# Substitutions in an antibody Fv against the RimO TRAM domain

The target is the TRAM domain of ribosomal protein uS12 methylthiotransferase RimO from Lachnoclostridium phytofermentans.

Target sequence: ESMVGRKLKVMIEGKLVEDGIFIGRTYMDAPNIDGYIFVHTKDELMSGEFVEVTVTEAKEYDLIGTAE

Starting Fv, numbered sequentially along each chain: VH: EVQLLESGGGLVQPGGSLRLSCAASGFSGLTIESSWVRQAPGKGLEWVSSIKLVGGNTYYADSVKGRFTISRDNSKNTLYLQMNSLRAEDTAVYYCAREYLTKDPSGGTQQVWGQGTTVTVSS VL: QAVLTQPASLSASPGASASLTCTLRSGISVGSKYIYWYQQKPGSPPQYLLRYYSDSDKQQGSGVPSRFSGSKDASANAGILLISGLQSEDEADYYCMIEHRIGWVFGGGTKLTVL

Predicted structure:
């Protein structure tokens, strides 16, 4: 079942790319339980912060999304 | 734009070793997976190995497991394939492929392939 | 028993459409997989065309014309690459791919001839 378009609660673990890409953890009862998601945002996010992320791309083992 | 250039191919006898390199230029974004794919003369594409960003996990096709090692050097933006105990059936053009996420959130992941480097294993 | 099966060749006329199939092995549902498609011209590396999961979850590769599109035929357990408005430059080998277990699995490729 496609994950694209779903909104997930994500705890930010850190910044991976200056000016816009973070890594976070998802908590869900789907196959990607306690998985990682790459998060695009223009906002400066802090480690440990929770944000809502909309999934924009789902691969077999990776999620990508945006935070508003 | 990201461009990939493979090198290190050549002619080698069975049982020999080669180290392939794949240098990336024009990098802008985050590489989430790097892969080697090979193509024997006149044949189709065969996945060889991948290394993923998260966890640094490495994966190998059964045909090369135990003989080939994928690695990367992030400071040089370079992917490697160490090939040991080479066999005639390893003869192929070897391509590197990189899946990366651009800084532009509307762009999604991009996939880029290199031009290939030829490995010939022959007595 | 191959994981992905593609016909070896297909011919179609300029301006027509070609429908290239990628059939998954029994036990692997096309409905659960992203189907990736690549074009390869002689002497050149493969180029990523698109991937397809559903109409709401798909991606066109950068610079790939919209006349290339993906779909699925659930009854045949197959992914489909549709090329409409065929041009002579579309003559090439076409590969499908899925991520399966630990890695990538390619189909055997289809040689498309535009007559």
């Amino acid at each position: 079942e496609s994950m694209v378009g779903r909104k997930l609660k994500v705890m930010i673990e850190g910044k991976l790319v200056e000016d816009g890409i973070f890594i976070g953890r998802t908590y869900m009862d789907a196959p990607n339980i306690d998985g990682y998601i790459f998060v695009h945002t223009k906002d400066e996010l802090m480690s440990g912060e929770f944000v809502e992320v909309t999934v924009t791309e789902a691969k077999e083992y990776d999620l990508i999304g945006t935070a508003e | 734009e990201v461009q990939l250039l493979e090198s290190g191919g050549g002619l080698v006898q069975p049982g020999g070793s080669l180290r392939l390199s794949c240098a990336a230029s024009g990098f802008s974004g985050l590489t989430i997976e790097s892969s080697w794919v090979r193509q024997a003369p006149g044949k189709g594409l065969e996945w060889v190995s991948s290394i993923k960003l998260v966890g640094g996990n490495t994966y190998y096709a059964d045909s090369v497991k135990g003989r080939f090692t994928i690695s990367r050097d992030n400071s040089k933006n370079t992917l490697y394939l160490q090939m040991n105990s080479l066999r005639a059936e390893d003869t192929a053009v070897y391509y590197c492929a990189r899946e990366y996420l651009t800084k532009d959130p509307s762009g999604g992941t991009q996939q880029v392939w290199g031009q290939g480097t030829t490995v010939t294993v022959s007595s | 028993q191959a994981v992905l099966t593609q016909p070896a060749s297909l011919s179609a006329s300029p301006g027509a459409s070609a429908s290239l199939t990628c059939t998954l092995r029994s036990g692997i549902s096309v409905g659960s997989k992203y189907i990736y498609w690549y074009q390869q011209k002689p002497g050149s590396p493969p180029q990523y065309l698109l991937r397809y999961y559903s109409d709401s979850d798909k991606q066109q590769g950068s610079g790939v014309p919209s006349r290339f599109s993906g779909s699925k035929d659930a009854s045949a357990n197959a992914g489909i690459l549709l090329i409409s408005g065929l041009q002579s430059e579309d003559e090439a080998d076409y590969y499908c791919m899925i991520e399966h277990r630990i890695g990538w699995v390619f189909g055997g490729g289809t040689k498309l001839t535009v007559l």

All structures and binding effects are computed rather than measured, and may be mistaken.

## Heavy-chain leucine 101 to tyrosine

With tyrosine at heavy-chain position 101, predicted binding is far lower. The original CDR-H3 leucine nestles against target strand residues Ile21, Phe38, His40 and Ile64. The mutant cannot be placed reliably, perhaps because tyrosine is too bulky for this largely hydrophobic patch.

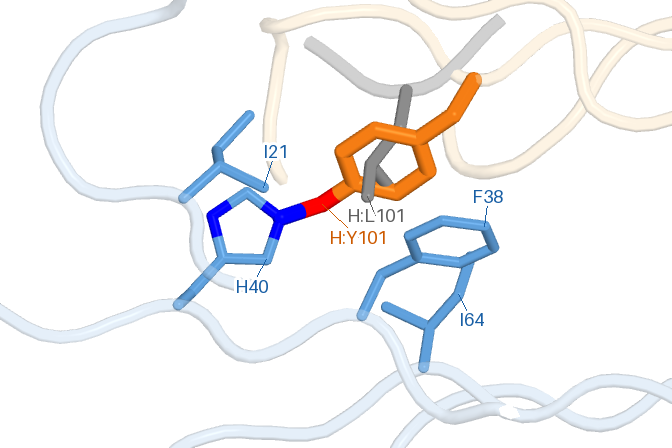
Heavy-chain leucine 101 (gray) to tyrosine (orange), with target Ile21, Phe38, His40 and Ile64 (blue). These views use one predicted model apiece and draw its polar contacts as dashes; a bond that most other predictions lack is treated as absent in the text.

## Heavy-chain glutamate 99 to leucine

Leucine at heavy-chain position 99 greatly weakens predicted binding. The CDR-H3 glutamate forms a salt bridge with target Lys59, though it lies near the like-charged Glu57. The mutant's placement is uncertain, but losing the bridge plausibly outweighs any relief from repulsion.

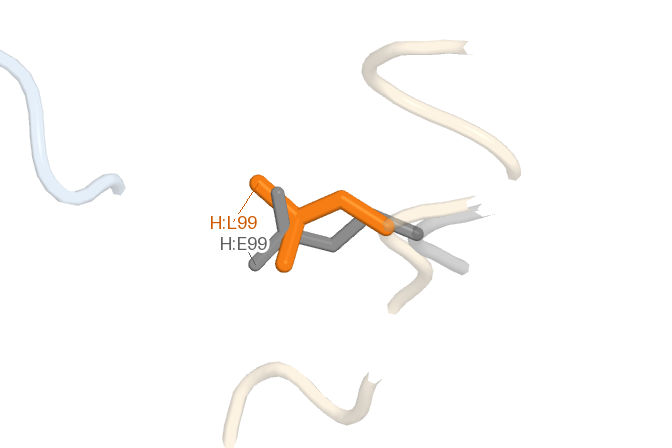
Heavy-chain glutamate 99 to leucine, with the previous binder superposed on the new pose.

## Heavy-chain leucine 101 to asparagine and aspartate 104 to tyrosine

If both CDR-H3 substitutions are made, the starting design is expected to remain the better binder. Leu101 covers the hydrophobic patch, whereas Asp104 only grazes target His40. Polar asparagine may suit that patch poorly, but no dependable structure emerges and the two effects are not separated.

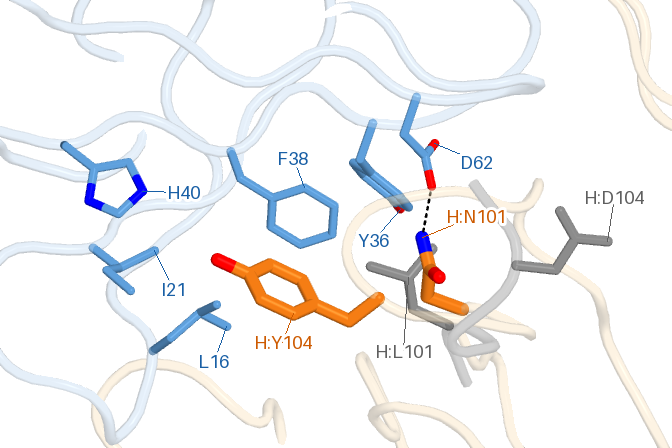
Heavy-chain leucine 101 to asparagine and aspartate 104 to tyrosine, previous binder superposed, with target residues including Ile21, Phe38 and His40.

## Light-chain isoleucine 102 to tyrosine

For tyrosine at light-chain position 102, modelled binding is higher. The CDR-L3 isoleucine has no stable target contact, whereas tyrosine rests against target Tyr61 and hydrogen-bonds to it through the backbone. Pairing aromatic residues probably helps, and this mutant becomes the current lead.

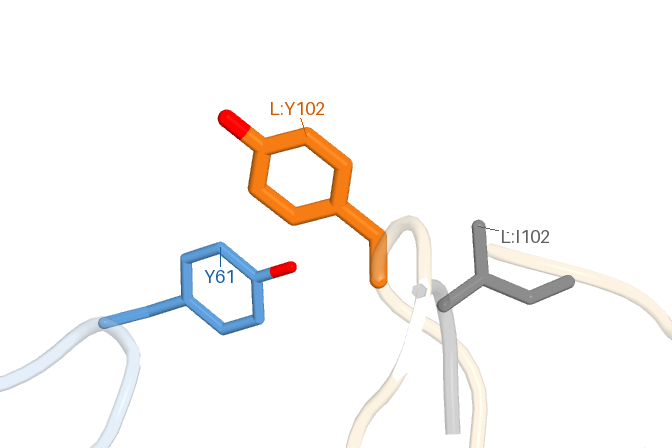
Light-chain isoleucine 102 to tyrosine, with target Tyr61.

## Heavy-chain lysine 103 to glycine

Glycine at heavy-chain position 103 has essentially no effect on predicted binding. Packing between this CDR-H3 lysine and target Val17 disappears, as does that of heavy-chain Leu101 with target Ile21 and His40. These losses leave the neutral result unexplained, and lysine is retained.

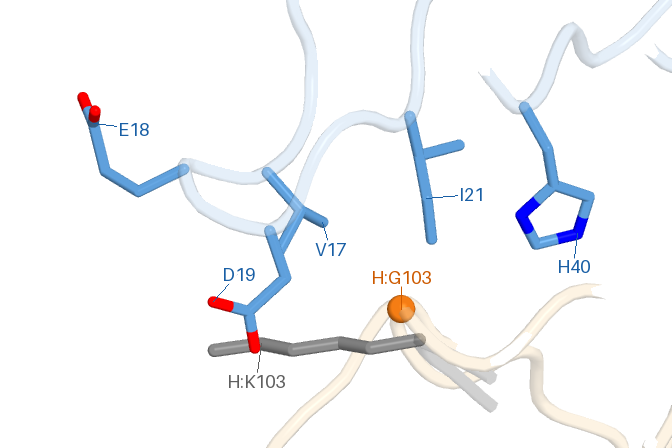
Heavy-chain lysine 103 to glycine, with target Val17, Glu18, Asp19, Ile21 and His40.

## Heavy-chain threonine 102 to serine

If serine takes heavy-chain position 102, the current lead is predicted to be outperformed. Either residue links the CDR-H3 backbone to target His40 by a hydrogen bond. At target Glu57, light-chain Gln59 gains a hydrogen bond and light-chain Arg51 loses packing. The cause of the gain is unclear, but serine is carried forward.

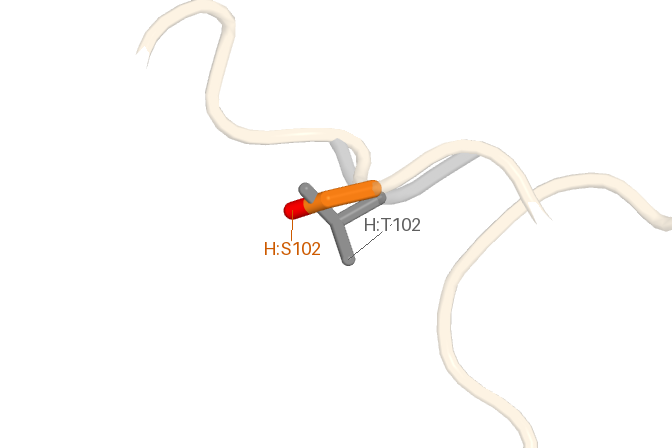
Heavy-chain threonine 102 to serine.

## Heavy-chain glycine 55 to phenylalanine and light-chain glutamate 99 to lysine

For this pair, computed binding is far lower. The CDR-H2 glycine has no persistent contact, while the CDR-L3 glutamate lies against target Glu60 and Tyr61. Added bulk or reversed charge could be responsible, but the mutant yields no trustworthy complex.

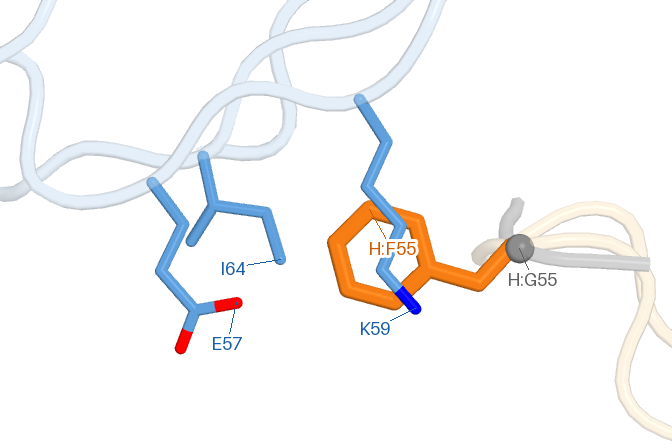
Heavy-chain glycine 55 to phenylalanine, previous binder superposed, with target Glu57, Lys59 and Ile64.

## Heavy-chain lysine 52 to arginine and light-chain histidine 100 to glutamine

Together these substitutions improve predicted binding, and both join the current lead. In CDR-H2, arginine keeps the salt bridge to target Asp62 and adds a hydrogen bond to the Tyr61 backbone, although light-chain Tyr102 loses its backbone bond to that residue. In CDR-L3, histidine and glutamine alike only brush target Tyr61. Arginine's additional hydrogen-bond donors may help, but neither substitution is tested alone.

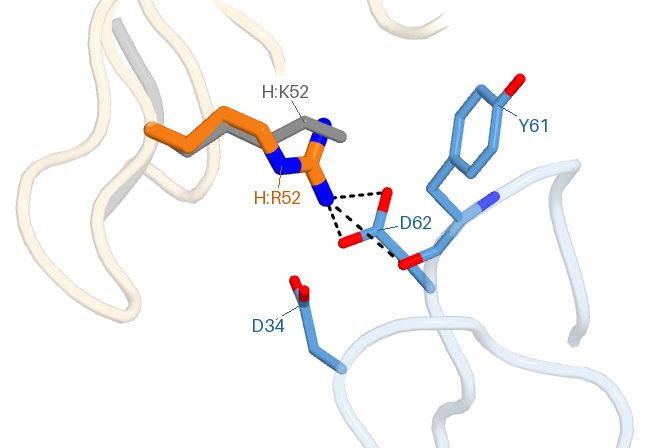
Heavy-chain lysine 52 to arginine, with target Asp34, Tyr61 and Asp62.

## Heavy-chain threonine 109 to serine

With serine at heavy-chain position 109, the mutant is expected to roughly match the current lead. This CDR-H3 residue loses packing against target Glu57 and Ile64 but keeps its hydrogen bonds to Glu57, suggesting that the methyl group is dispensable. Threonine stays.

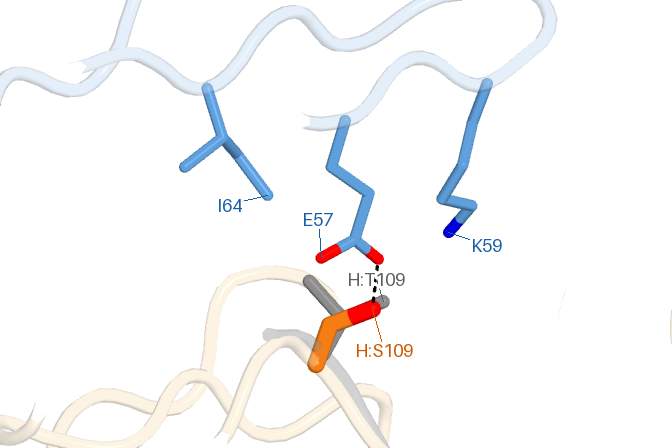
Heavy-chain threonine 109 to serine, with target Glu57, Lys59 and Ile64.

## Light-chain tyrosine 34 to isoleucine

For isoleucine at light-chain position 34, predicted binding is lower. The CDR-L1 tyrosine spans target Ala58, Lys59 and Glu60, while isoleucine reaches only Lys59. Contacts gained elsewhere apparently cannot replace the broad ring.

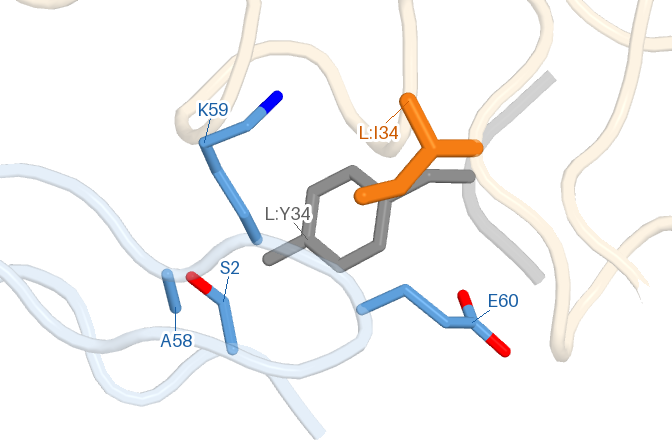
Light-chain tyrosine 34 to isoleucine, with target Ser2, Ala58, Lys59 and Glu60.

## Light-chain tyrosine 102 to glycine

Glycine at light-chain position 102 weakens modelled binding. In the current lead, tyrosine lies against target Tyr61 and hydrogen-bonds to Asp34, whereas glycine scarcely reaches Tyr61. As with isoleucine, the comparison suggests that a hydroxyl-bearing ring suits this site.

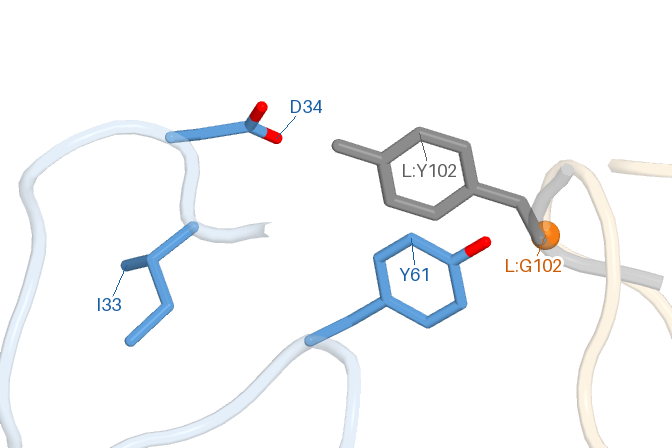
Light-chain tyrosine 102 to glycine, with target Ile33, Asp34 and Tyr61.

## Heavy-chain glycine 29 to alanine and arginine 52 to threonine

If both substitutions are made, the current lead remains by far the better predicted binder. Alanine in CDR-H1 loses only a glancing contact with target Val17, but threonine forfeits the bonds to target Asp62 and Tyr61. Losing arginine is the likelier cause, although it is not isolated and other contacts also shift.

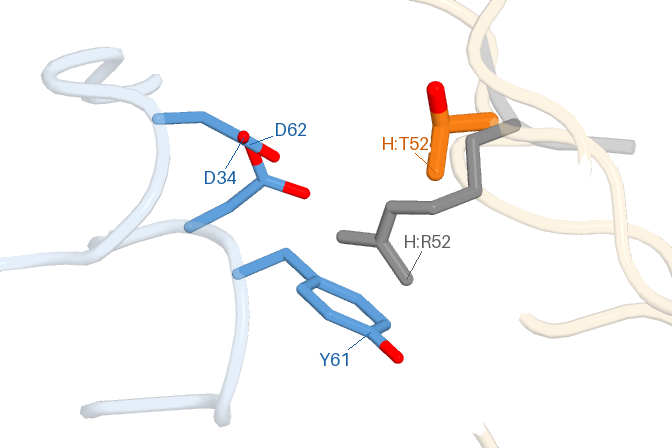
Heavy-chain arginine 52 to threonine, with target Asp34, Tyr61 and Asp62.

## Light-chain lysine 33 to histidine and aspartate 57 to serine

For this double mutant, predicted binding is much lower. Histidine, shorter and mostly uncharged, loses the CDR-L1 salt bridge to target Glu60. Serine in CDR-L2 gives up the hydrogen bond to target Ser2 and only skims Val4. Either loss could contribute.

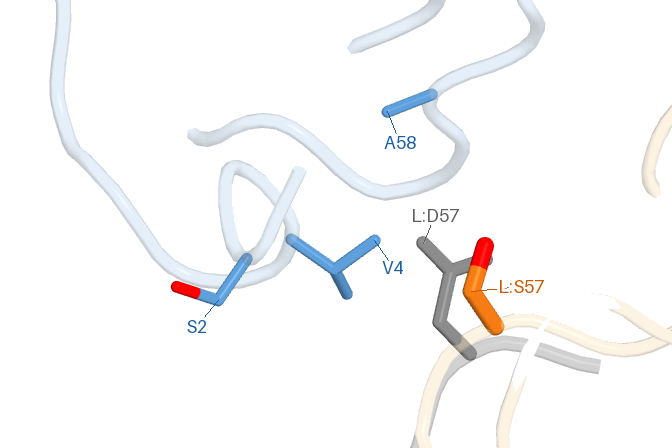
Light-chain aspartate 57 to serine, with target Ser2, Val4 and Ala58.

## Light-chain aspartate 57 to methionine

Methionine at light-chain position 57 sharply weakens computed binding. It preserves packing against target Ser2 and Val4 and adds Ala58, but the hydrogen bond to Ser2 is lost and neighboring contacts rearrange. A compact carboxylate seems more useful here than extra hydrophobic surface.

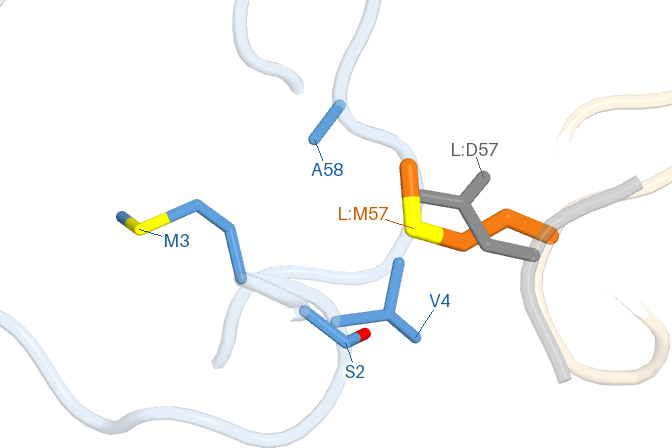
Light-chain aspartate 57 to methionine, with target Ser2, Met3, Val4 and Ala58.

## Light-chain tyrosine 53 to lysine

If lysine takes light-chain position 53, the current lead is expected to remain the better binder. The CDR-L2 tyrosine covers target Glu1 and Ser2 and hydrogen-bonds to the Glu1 backbone. Lysine bonds to the target's Ala58 backbone instead, probably a poor exchange for the ring's packing.

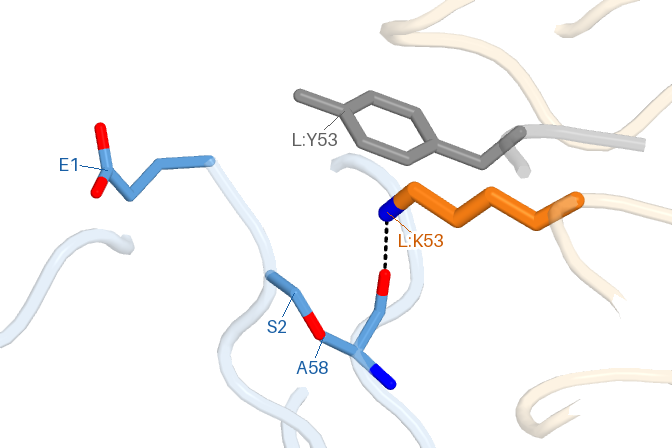
Light-chain tyrosine 53 to lysine, with target Glu1, Ser2 and Ala58.

## Light-chain arginine 51 to glutamine

With glutamine at light-chain position 51, predicted binding is lower. The framework arginine forms a salt bridge with target Glu57 and leans against Lys59. Glutamine offers only a hydrogen bond to Glu57, suggesting that the positive charge matters.

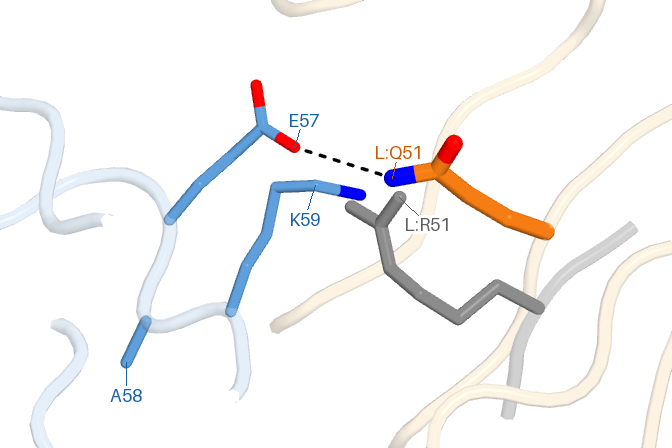
Light-chain arginine 51 to glutamine, with target Glu57, Ala58 and Lys59.

## Heavy-chain lysine 103 to alanine

Alanine at heavy-chain position 103 leaves predicted binding about the same and is not adopted. Lysine now forms a salt bridge with target Asp19 besides touching Val17, while alanine makes only marginal contacts. Since glycine is also tolerated, these interactions probably contribute little.

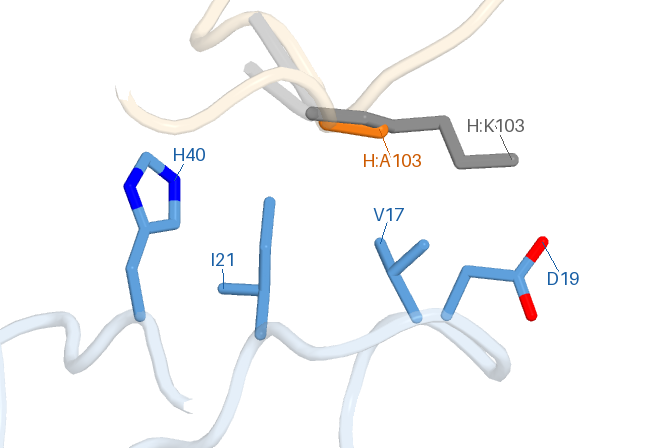
Heavy-chain lysine 103 to alanine, with target Val17, Asp19, Ile21 and His40.

## Heavy-chain aspartate 104 to threonine

With threonine at heavy-chain position 104, the mutant is predicted to roughly equal the current lead. Both residues hardly meet target His40, consistent with a peripheral CDR-H3 position. Aspartate is kept.

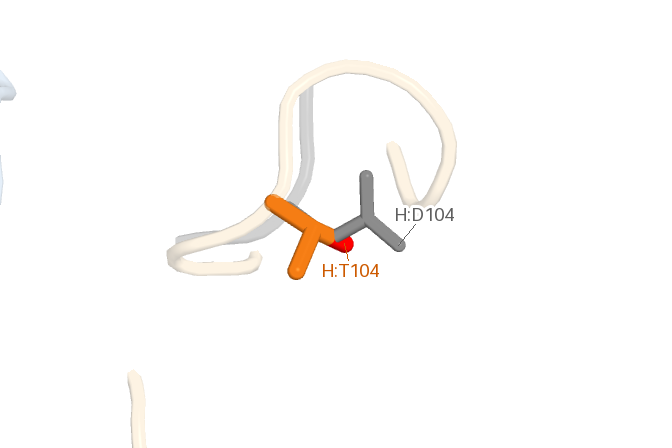
Heavy-chain aspartate 104 to threonine.

## The final design and what the predictions favor

The best design combines heavy-chain lysine 52 to arginine and threonine 102 to serine with light-chain histidine 100 to glutamine and isoleucine 102 to tyrosine. Its predicted binding is far better than that of the starting Fv, with moderate confidence in the modelled interface.

Final sequence: VH: EVQLLESGGGLVQPGGSLRLSCAASGFSGLTIESSWVRQAPGKGLEWVSSIRLVGGNTYYADSVKGRFTISRDNSKNTLYLQMNSLRAEDTAVYYCAREYLSKDPSGGTQQVWGQGTTVTVSS VL: QAVLTQPASLSASPGASASLTCTLRSGISVGSKYIYWYQQKPGSPPQYLLRYYSDSDKQQGSGVPSRFSGSKDASANAGILLISGLQSEDEADYYCMIEQRYGWVFGGGTKLTVL

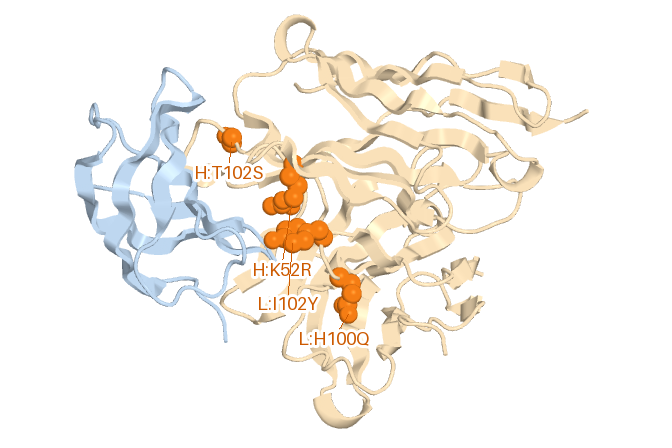
The final complex, with the target pale blue, the binder pale orange and side chains that differ from the start as orange spheres.

The predictions favor a medium-sized aliphatic side chain, heavy-chain Leu101, on the patch around target Phe38. They also favor complementary charges along the target's Glu57 to Asp62 segment: light-chain Arg51 for Glu57, heavy-chain Glu99 for Lys59 and, on evidence from paired substitutions only, light-chain Lys33 for Glu60 and heavy-chain Arg52 for Asp62. Tyrosines are preferred at light-chain positions 34, 53 and 102, a hydrogen-bonding aspartate at light-chain 57, and serine over threonine at heavy-chain 102.

Heavy-chain positions 103, 104 and 109 tolerate the single substitutions tried. The predictions disfavor removing the charges paired with that target segment, replacing the contacting tyrosines, putting a long hydrophobic residue at light-chain 57, or placing a bulky aromatic or, probably, a polar residue at heavy-chain 101.